An exposed phenylalanine on a loop is the landmark of this site on the target, large ribosomal subunit protein uL5 from Anaeromyxobacter sp. From that loop, the site stretches across a sheet of strands bordered by charged residues. The binder is a nanobody (VHH), and both chains are numbered sequentially, without an antibody numbering scheme. All structures and outcomes here are model predictions, not experimental results.

Target sequence: MAARLKERYDKQLRAELMKELGFANPMQAPRLEKIVVNMGLGEAINNGKIIDASVEQLAAITGQKPVVTRARKSIANFKLRQGQSIGAMVTLRGDRMYEFFDRLVSIALPRVRDFKGVSPKAFDGKGNYTLGVREQIIFPEINYDKVEKIKGLNITVVTTARNDEEGRALLRHLGMPFRQ

Starting binder sequence: QVQLVESGGGMVQPGGSLRLSCAASGFTFRAAEMSWVRRAPGKGPEWVSTIAGLAFWTSYAESVEGRFTISRDNAKNTLYLQMNSLKPEDTALYYCAKTTITRDDRLEYYWGQGTQVTVSS

Predicted complex (target, then binder):
């Protein structure tokens, strides 16, 4: 019942990464830490009903109950009501993280129209990767006939990589379809 | 420390155009999801537009679709909103916003101080 991609990482990909990146110690090899999936930023400000739909769709996609995110006063004299619901997110770790990543790269991304790969430059300088998905319907868990509105997702892959080169190598070995 | 500074607002006649800018610092701009939110006099906040990190996708409120264009220049850490065919209903204080994921796995939003857009004859 362990995630097949996690087993492949442990048995094969870690060693390949060590060879490619020039590491002698297995503890140096980068690995996935967590994946954060969020939906409905911005739009939720205008329409609270979008939150309910986003929670259902995120739960279907990830197999985990989402949390509702809320506005927080941060910088300016700002009259936005504190605590207003403005989005939904799921944080995935462990087996669910690896299963989600596997479905993302093996099933969902290939369903993108005219898919030509994802940008190898969407790293944050610290080996973490952000992927935007324009349409939630690329995930097979979503019932297309019941979708009232097509929505984008943000998927943030957090890694233990020290820099973007290591993060890119990790994700490529895990099957991320980077553009040439 | 996150800082967002909006500019480019002003007075314009109906049908006119303005381009808003938001200078960002204190975070990795190119990877961040950014939004424009506006507040008209006496009303609550209204979401206008969102652009994903590296501009993977954009989205717009129905009221501005076709007239407004969100964009970003990652080399200059600057977010833009090109506003065309402006209407009196677009009169508002326009805010630049970004998301951050905290270490306890919550989304937080940061807002600038806003720039005023006034559309009147």
């Amino acid at each position: 019942m362990a995630a097949r991609l996690k087993e492949r990482y442990d048995k094969q990909l870690r060693a390949e990464l060590m060879k490619e990146l020039g590491f002698a110690n297995p503890m140096q090899a980068p690995r996935l830490e967590k994946i954060v999936v969020n939906m409905g930023l911005g739009e939720a400000i205008n329409n609270g009903k979008i939150i309910d739909a986003s929670v259902e769709q995120l739960a279907a996609i990830t197999g985990q109950k989402p949390v509702v995110t809320r506005a927080r006063k941060s910088i300016a004299n700002f009259k936005l009501r504190q605590g207003q619901s403005i989005g939904a997110m799921v944080t995935l770790r462990g087996d669910r993280m690896y299963e989600f990543f596997d479905r993302l790269v093996s099933i969902a991304l290939p369903r993108v129209r005219d898919f030509k790969g994802v940008s190898p430059k969407a790293f944050d300088g610290k080996g973490n990767y952000t992927l935007g998905v324009r349409e939630q319907i690329i995930f097979p868990e979503i019932n297309y006939d019941k979708v009232e509105k097509i929505k984008g997702l943000n998927i943030t892959v957090v890694t233990t990589a020290r820099n973007d080169e290591e993060g890119r190598a990790l994700l490529r070995h895990l099957g991320m379809p980077f553009r040439q | 420390q996150v800082q967002l500074v909006e500019s480019g607002g002003g007075m314009v006649q109906p049908g006119g155009s303005l381009r808003l800018s938001c200078a960002a610092s204190g975070f990795t701009f190119r990877a961040a999801e950014m939004s424009w939110v506006r507040r008209a006099p006496g009303k609550g906040p209204e979401w206008v537009s969102t652009i994903a990190g590296l501009a993977f996708w954009t989205s717009y409120a129905e009221s501005v679709e076709g007239r407004f264009t969100i964009s970003r220049d990652n080399a200059k850490n600057t977010l833009y909103l090109q506003m065309n065919s402006l209407k009196p209903e677009d009169t508002a204080l326009y805010y630049c916003a970004k998301t951050t994921i905290t270490r306890d796995d919550r989304l937080e939003y940061y807002w600038g101080q806003g720039t005023q857009v006034t559309v009147s004859s």

At the start, the binder's framework residue Tyr95 rests against that landmark, target Phe78. Of the binder's variable loops, CDR1 reaches target Asp124 and Asn154, CDR2 lies over target Gly132, and CDR3 forms salt bridges with target Lys34, Arg72 and Arg93. Each design makes one mutation in the running best, which is initially the starting binder.

Mutating binder Phe56 to Trp, in CDR2, gives a design that ranks slightly higher than the start. The larger ring keeps the contact with target Gly132 and also reaches Val118 and Leu131, while the residue's backbone forms a hydrogen bond with target Arg134. Farther away, binder Val37 and Pro45 settle against target Phe78, so the small gain need not come from the ring itself. Trp56 is carried forward.

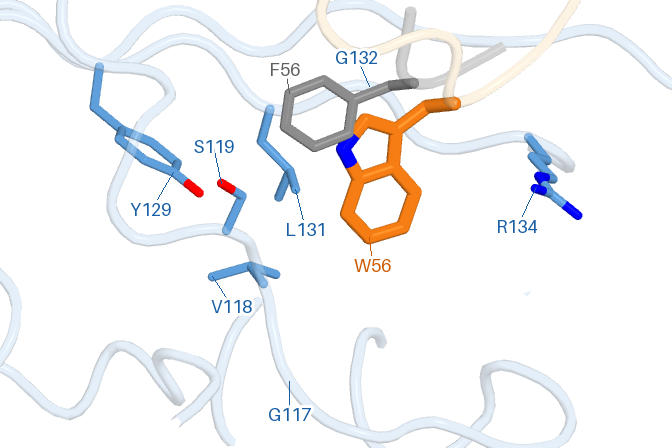
Binder Phe56 (gray) to Trp (orange), with target residues in blue, including Val118, Leu131, Gly132 and Arg134. The close-ups each come from a single predicted structure, whose polar contacts are dashed; a bond that most other predictions lack is treated as absent in the text.

With binder Trp57 changed to Tyr, also in CDR2, predicted binding is far weaker. Trp57 lies against target Gly132, Arg134 and Gly152 and hydrogen bonds to the backbone of Leu153. Glycines leave a flat surface that suits a broad ring, and tyrosine probably cannot match both the shape of the indole and the position of its NH donor. The model cannot place this design reliably, so there are no new contacts to compare. Trp57 stays.

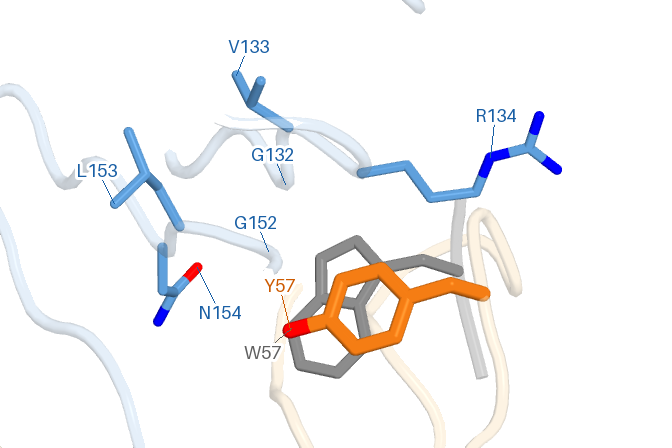
Binder Trp57 to Tyr, with target Gly132, Arg134, Gly152 and Leu153.

In CDR3, binder Leu107 to Val scores below the running best. Leucine touches target Leu41, Thr69 and Met89, whereas the shorter valine no longer reaches Met89. Binder Val37 and Pro45 also lose target Phe78. This largely hydrophobic patch seems to need the longer side chain, and Leu107 is kept.

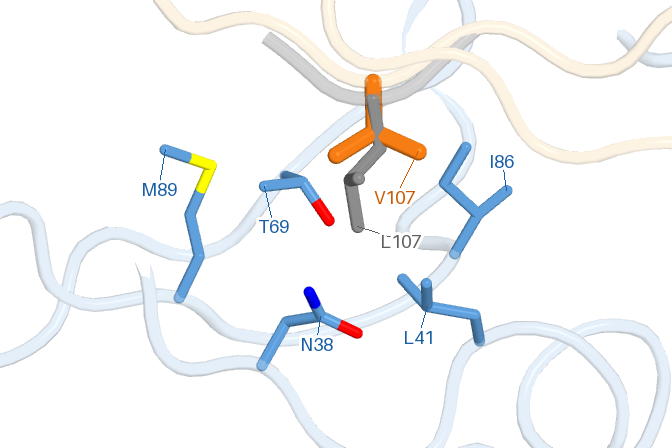
Binder Leu107 to Val, with target Leu41, Thr69 and Met89.

Changing binder Tyr109 to Phe, further along CDR3, leaves the ranking about the same. Removing the hydroxyl preserves the ring's contact with target Ile86, but the contact with target Leu41 and the hydrogen bond to its backbone disappear. That bond may matter little, or a new one from binder Arg39 to the backbone of target Asn77 may compensate. The running best retains Tyr109.

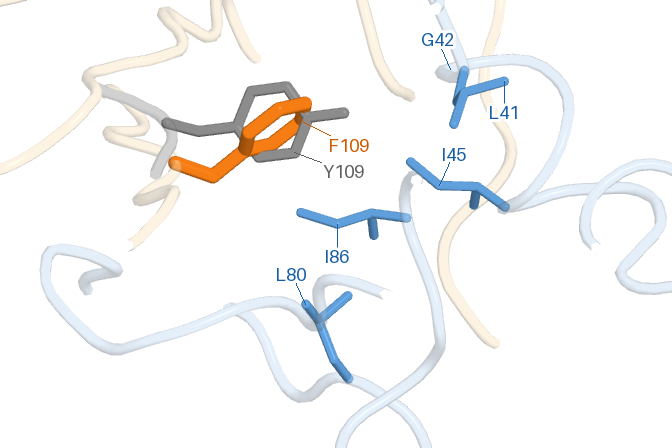
Binder Tyr109 to Phe, with target Leu41 and Ile86.

Binder Trp57 to Phe makes a design that is far less likely to bind, by the model. No dependable arrangement of the complex emerges. Phenylalanine offers less surface to target Gly132, Arg134 and Gly152 and has no side-chain donor for the Leu153 backbone, which suggests that being aromatic is not enough here. The mutation is dropped.

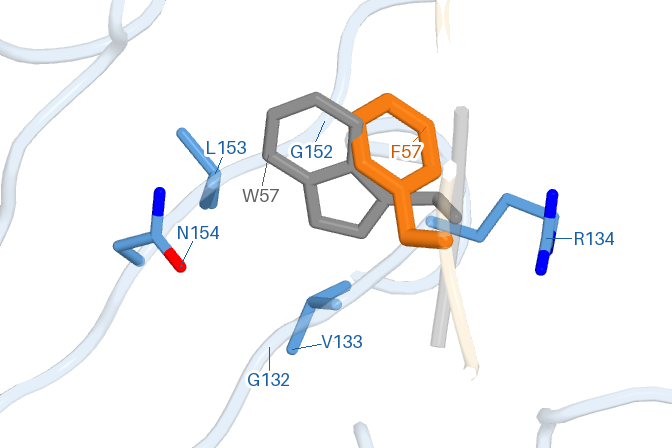
Binder Trp57 to Phe, with target Gly132, Arg134, Gly152 and Leu153.

In CDR1, binder Arg30 to Gln scores about level with the running best. Both side chains hydrogen bond to the backbone of target Lys121. A flexible, neutral donor apparently serves as well as a charged one, and Arg30 remains in place.

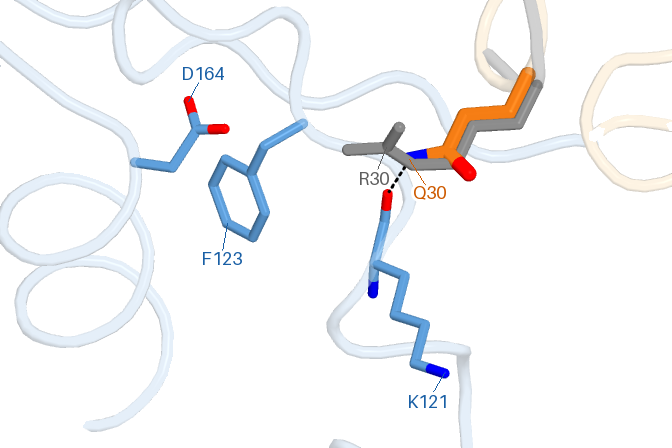
Binder Arg30 to Gln, with target Lys121, Phe123 and Asp164.

When the neighbouring binder Ala31 is mutated to Val, predicted binding is far stronger. Alanine only grazes target Ala122, Phe123 and Thr130, while valine sits firmly against Ala122. Its branched, nonpolar side chain plausibly fills a gap beside this loop, although the contact changes look modest for so large an effect. Elsewhere, binder Leu107 picks up target Gly87. Val31 joins Trp56 in the running best.

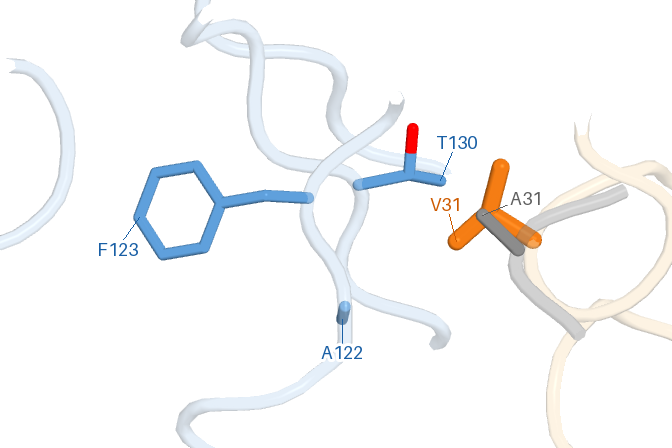
Binder Ala31 to Val, with target Ala122, Phe123 and Thr130.

Binder Glu108 to Asp, in CDR3, ranks slightly better. Neither acid holds a lasting contact with the target in this comparison, but a salt bridge appears between binder Asp104 and target Arg72. The shorter side chain may act indirectly, by changing how the loop sits. Asp108 is carried forward.

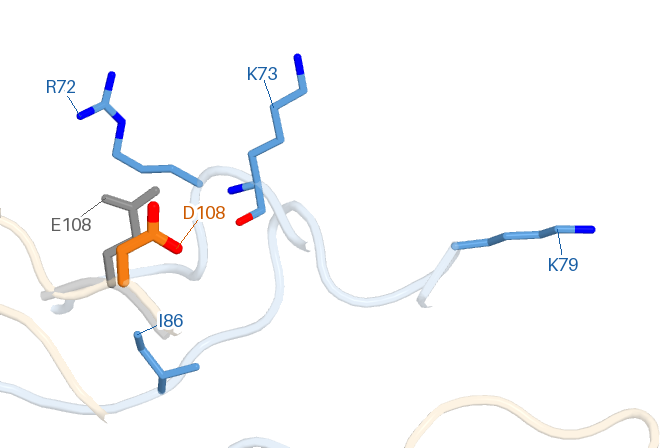
Binder Glu108 to Asp, with target Arg72, Lys73, Lys79 and Ile86.

Binder Trp57 to Phe, now alongside Val31 and Asp108, ranks lower than the running best. This time the complex can be modelled, and the ring touches the target from Gly132 to Arg134 and from Gly152 to Asn154. However, it loses target Gly40 and the hydrogen bond to Leu153, and binder Thr28 lets go of target Asp124. Touching more neighbours does not seem to replace the indole's particular fit, so Trp57 is retained.

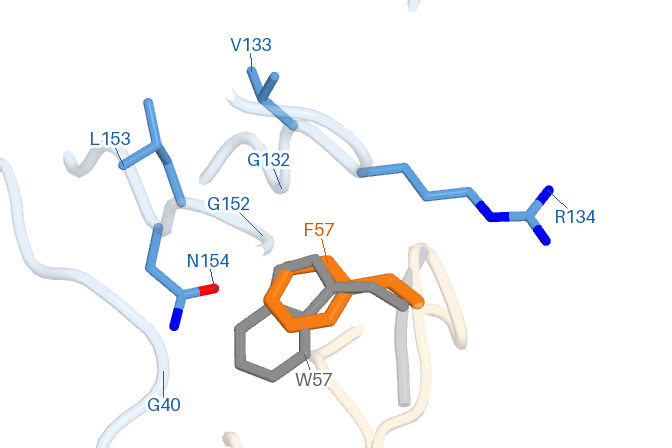
Binder Trp57 to Phe, with target Gly40, Gly132, Arg134, Leu153 and Asn154.

The design that takes binder Thr102 to Trp, in CDR3, scores far below the running best. Threonine just brushes target Arg72, and tryptophan makes only glancing contact with target Lys34 and Val158. The whole binder shifts, breaking the hydrogen bonds from its Thr28 and Arg30 to the target backbone at Asp124 and Lys121. The bulky ring probably cannot be accommodated in the original arrangement. Thr102 stays.

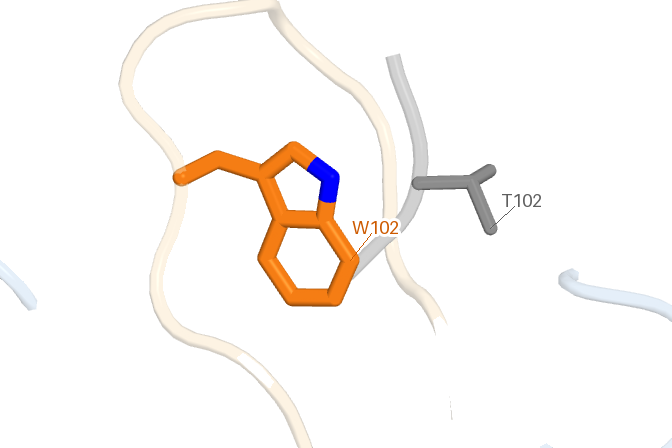
Binder Thr102 to Trp, with the old binder laid onto the new pose and no target residue near enough to draw.

Returning binder Trp56 to Phe leaves predicted binding essentially unchanged. Tryptophan by now touches only target Gly132. Phenylalanine keeps that contact, adding target Leu131 and a hydrogen bond from its own backbone to target Arg134. Tryptophan's earlier small advantage thus seems to depend on context, though Trp56 remains in the running best.

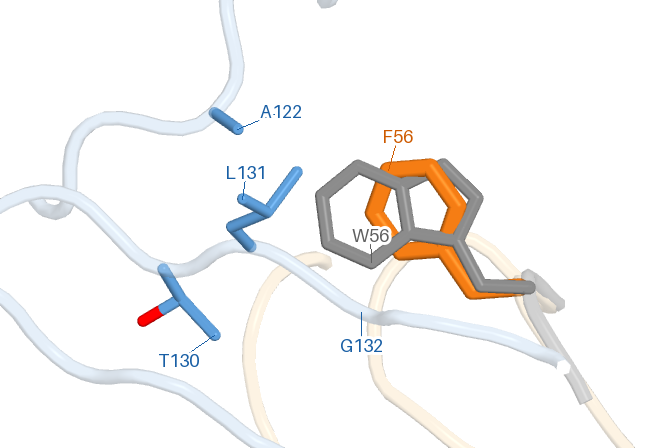
Binder Trp56 to Phe, with target Leu131 and Gly132.

Binder Glu33 to His, in CDR1, ranks far worse. Glutamate hydrogen bonds to target Asn154 on the sheet, where its carboxylate is a natural acceptor for the amide. Histidine differs in reach, shape and charge and may be unable to take over, but the model finds no trustworthy placement that could confirm this. Glu33 is kept.

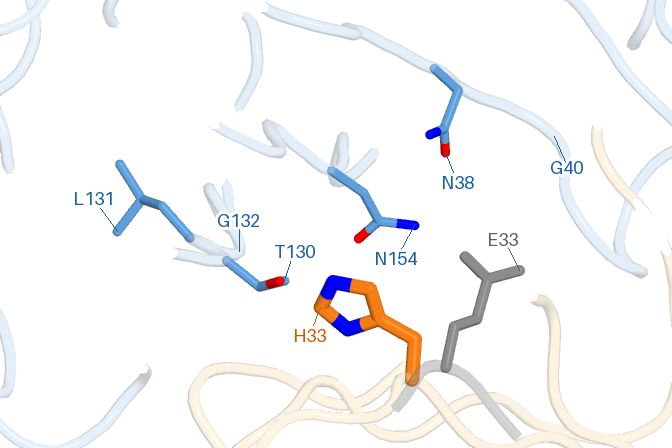
Binder Glu33 to His, with target Asn38, Thr130 and Asn154.

With binder Arg30 mutated to Tyr, the design is less likely to bind, by the model. Arginine here hydrogen bonds to the target backbone at Lys121 and Phe123, and tyrosine keeps only the bond to Phe123. Binder Val31 also loses target Ala122, and binder Trp57 its bond to target Leu153. Since glutamine is tolerated, the stiff ring is a likelier cause than the missing charge. Arg30 stays.

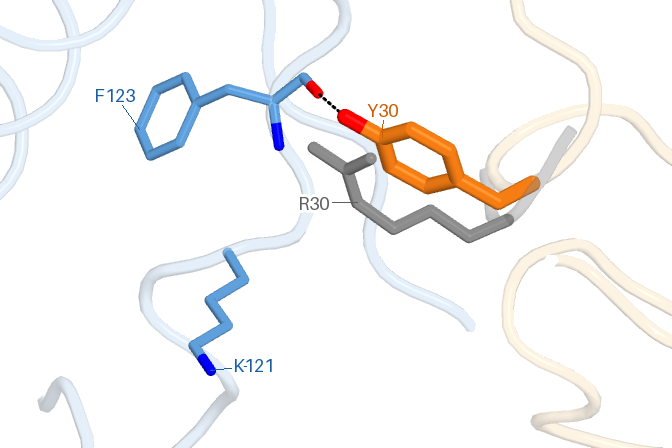
Binder Arg30 to Tyr, with target Lys121 and Phe123.

Binder Trp56 to Thr scores slightly above the running best. Both residues rest on target Gly132, so the contacts do not explain the gain. Taken with the small differences between phenylalanine and tryptophan, the result suggests that this position needs no large ring. Thr56 is carried forward.

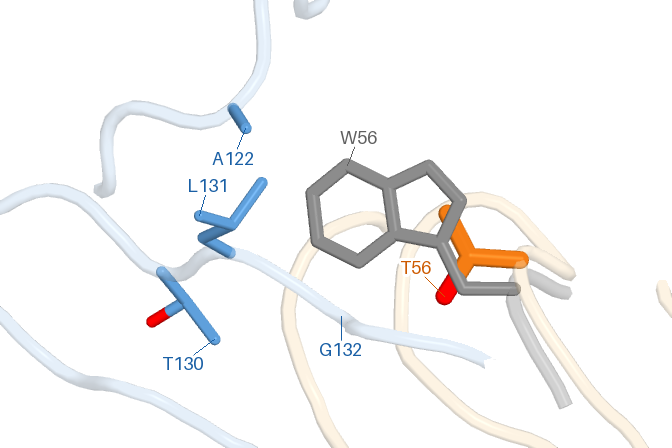
Binder Trp56 to Thr, with target Ala122, Thr130, Leu131 and Gly132.

For binder Thr28 to Tyr, in CDR1, predicted binding is weaker. Both residues touch target Asp124, but only threonine hydrogen bonds to its backbone, probably because tyrosine holds its hydroxyl too far out. Binder Arg30 also loses its bond to target Phe123. Thr28 is retained.

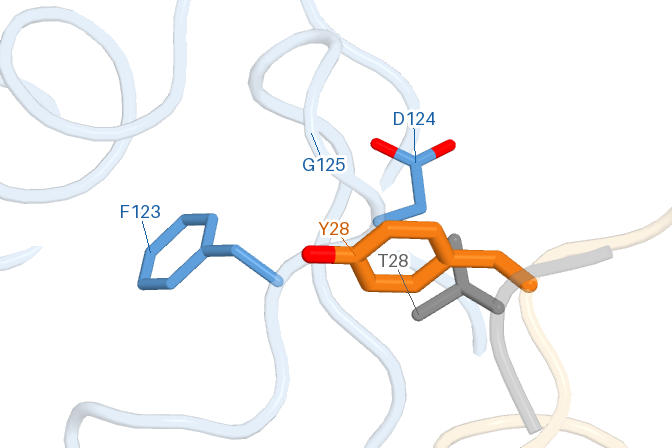
Binder Thr28 to Tyr, with target Phe123, Asp124 and Gly125.

The best design overall differs from the start by Ala31 to Val, Phe56 to Thr and Glu108 to Asp. It ranks far higher than the starting binder, and the model has moderate confidence in its interface.

Best binder sequence: QVQLVESGGGMVQPGGSLRLSCAASGFTFRVAEMSWVRRAPGKGPEWVSTIAGLATWTSYAESVEGRFTISRDNAKNTLYLQMNSLKPEDTALYYCAKTTITRDDRLDYYWGQGTQVTVSS

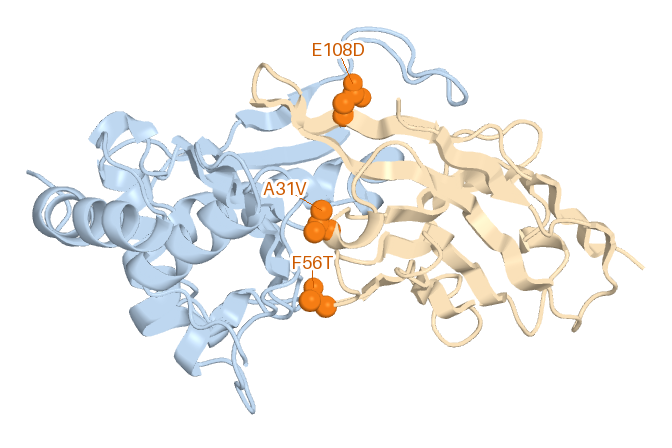
The whole final complex, with the target in pale blue, the binder in pale orange and the side chains that differ from the start as orange spheres.

Against this target, the predictions favor a binder with Trp57 lying over target Gly132 and Gly152 and bonding to the Leu153 backbone, and with Glu33 paired to target Asn154. They favor nonpolar side chains with enough reach: binder Val31 against target Ala122, and binder Leu107 against target Met89. The target backbone from Lys121 to Asp124 is best met by a short hydroxyl side chain at binder position 28 and a flexible donor at 30. Binder position 56 is permissive, 109 accepts either tyrosine or phenylalanine, and aspartate has a slight edge at 108.

The framework contacts around target Phe78 and the salt bridges from binder Asp105 to target Lys34 and Arg93 complete the modelled interface, though no mutation tests them directly. The changes to avoid, by these predictions, are smaller rings at binder position 57, histidine at 33, a shorter side chain at 107, and bulky aromatics at 28, 30 or 102.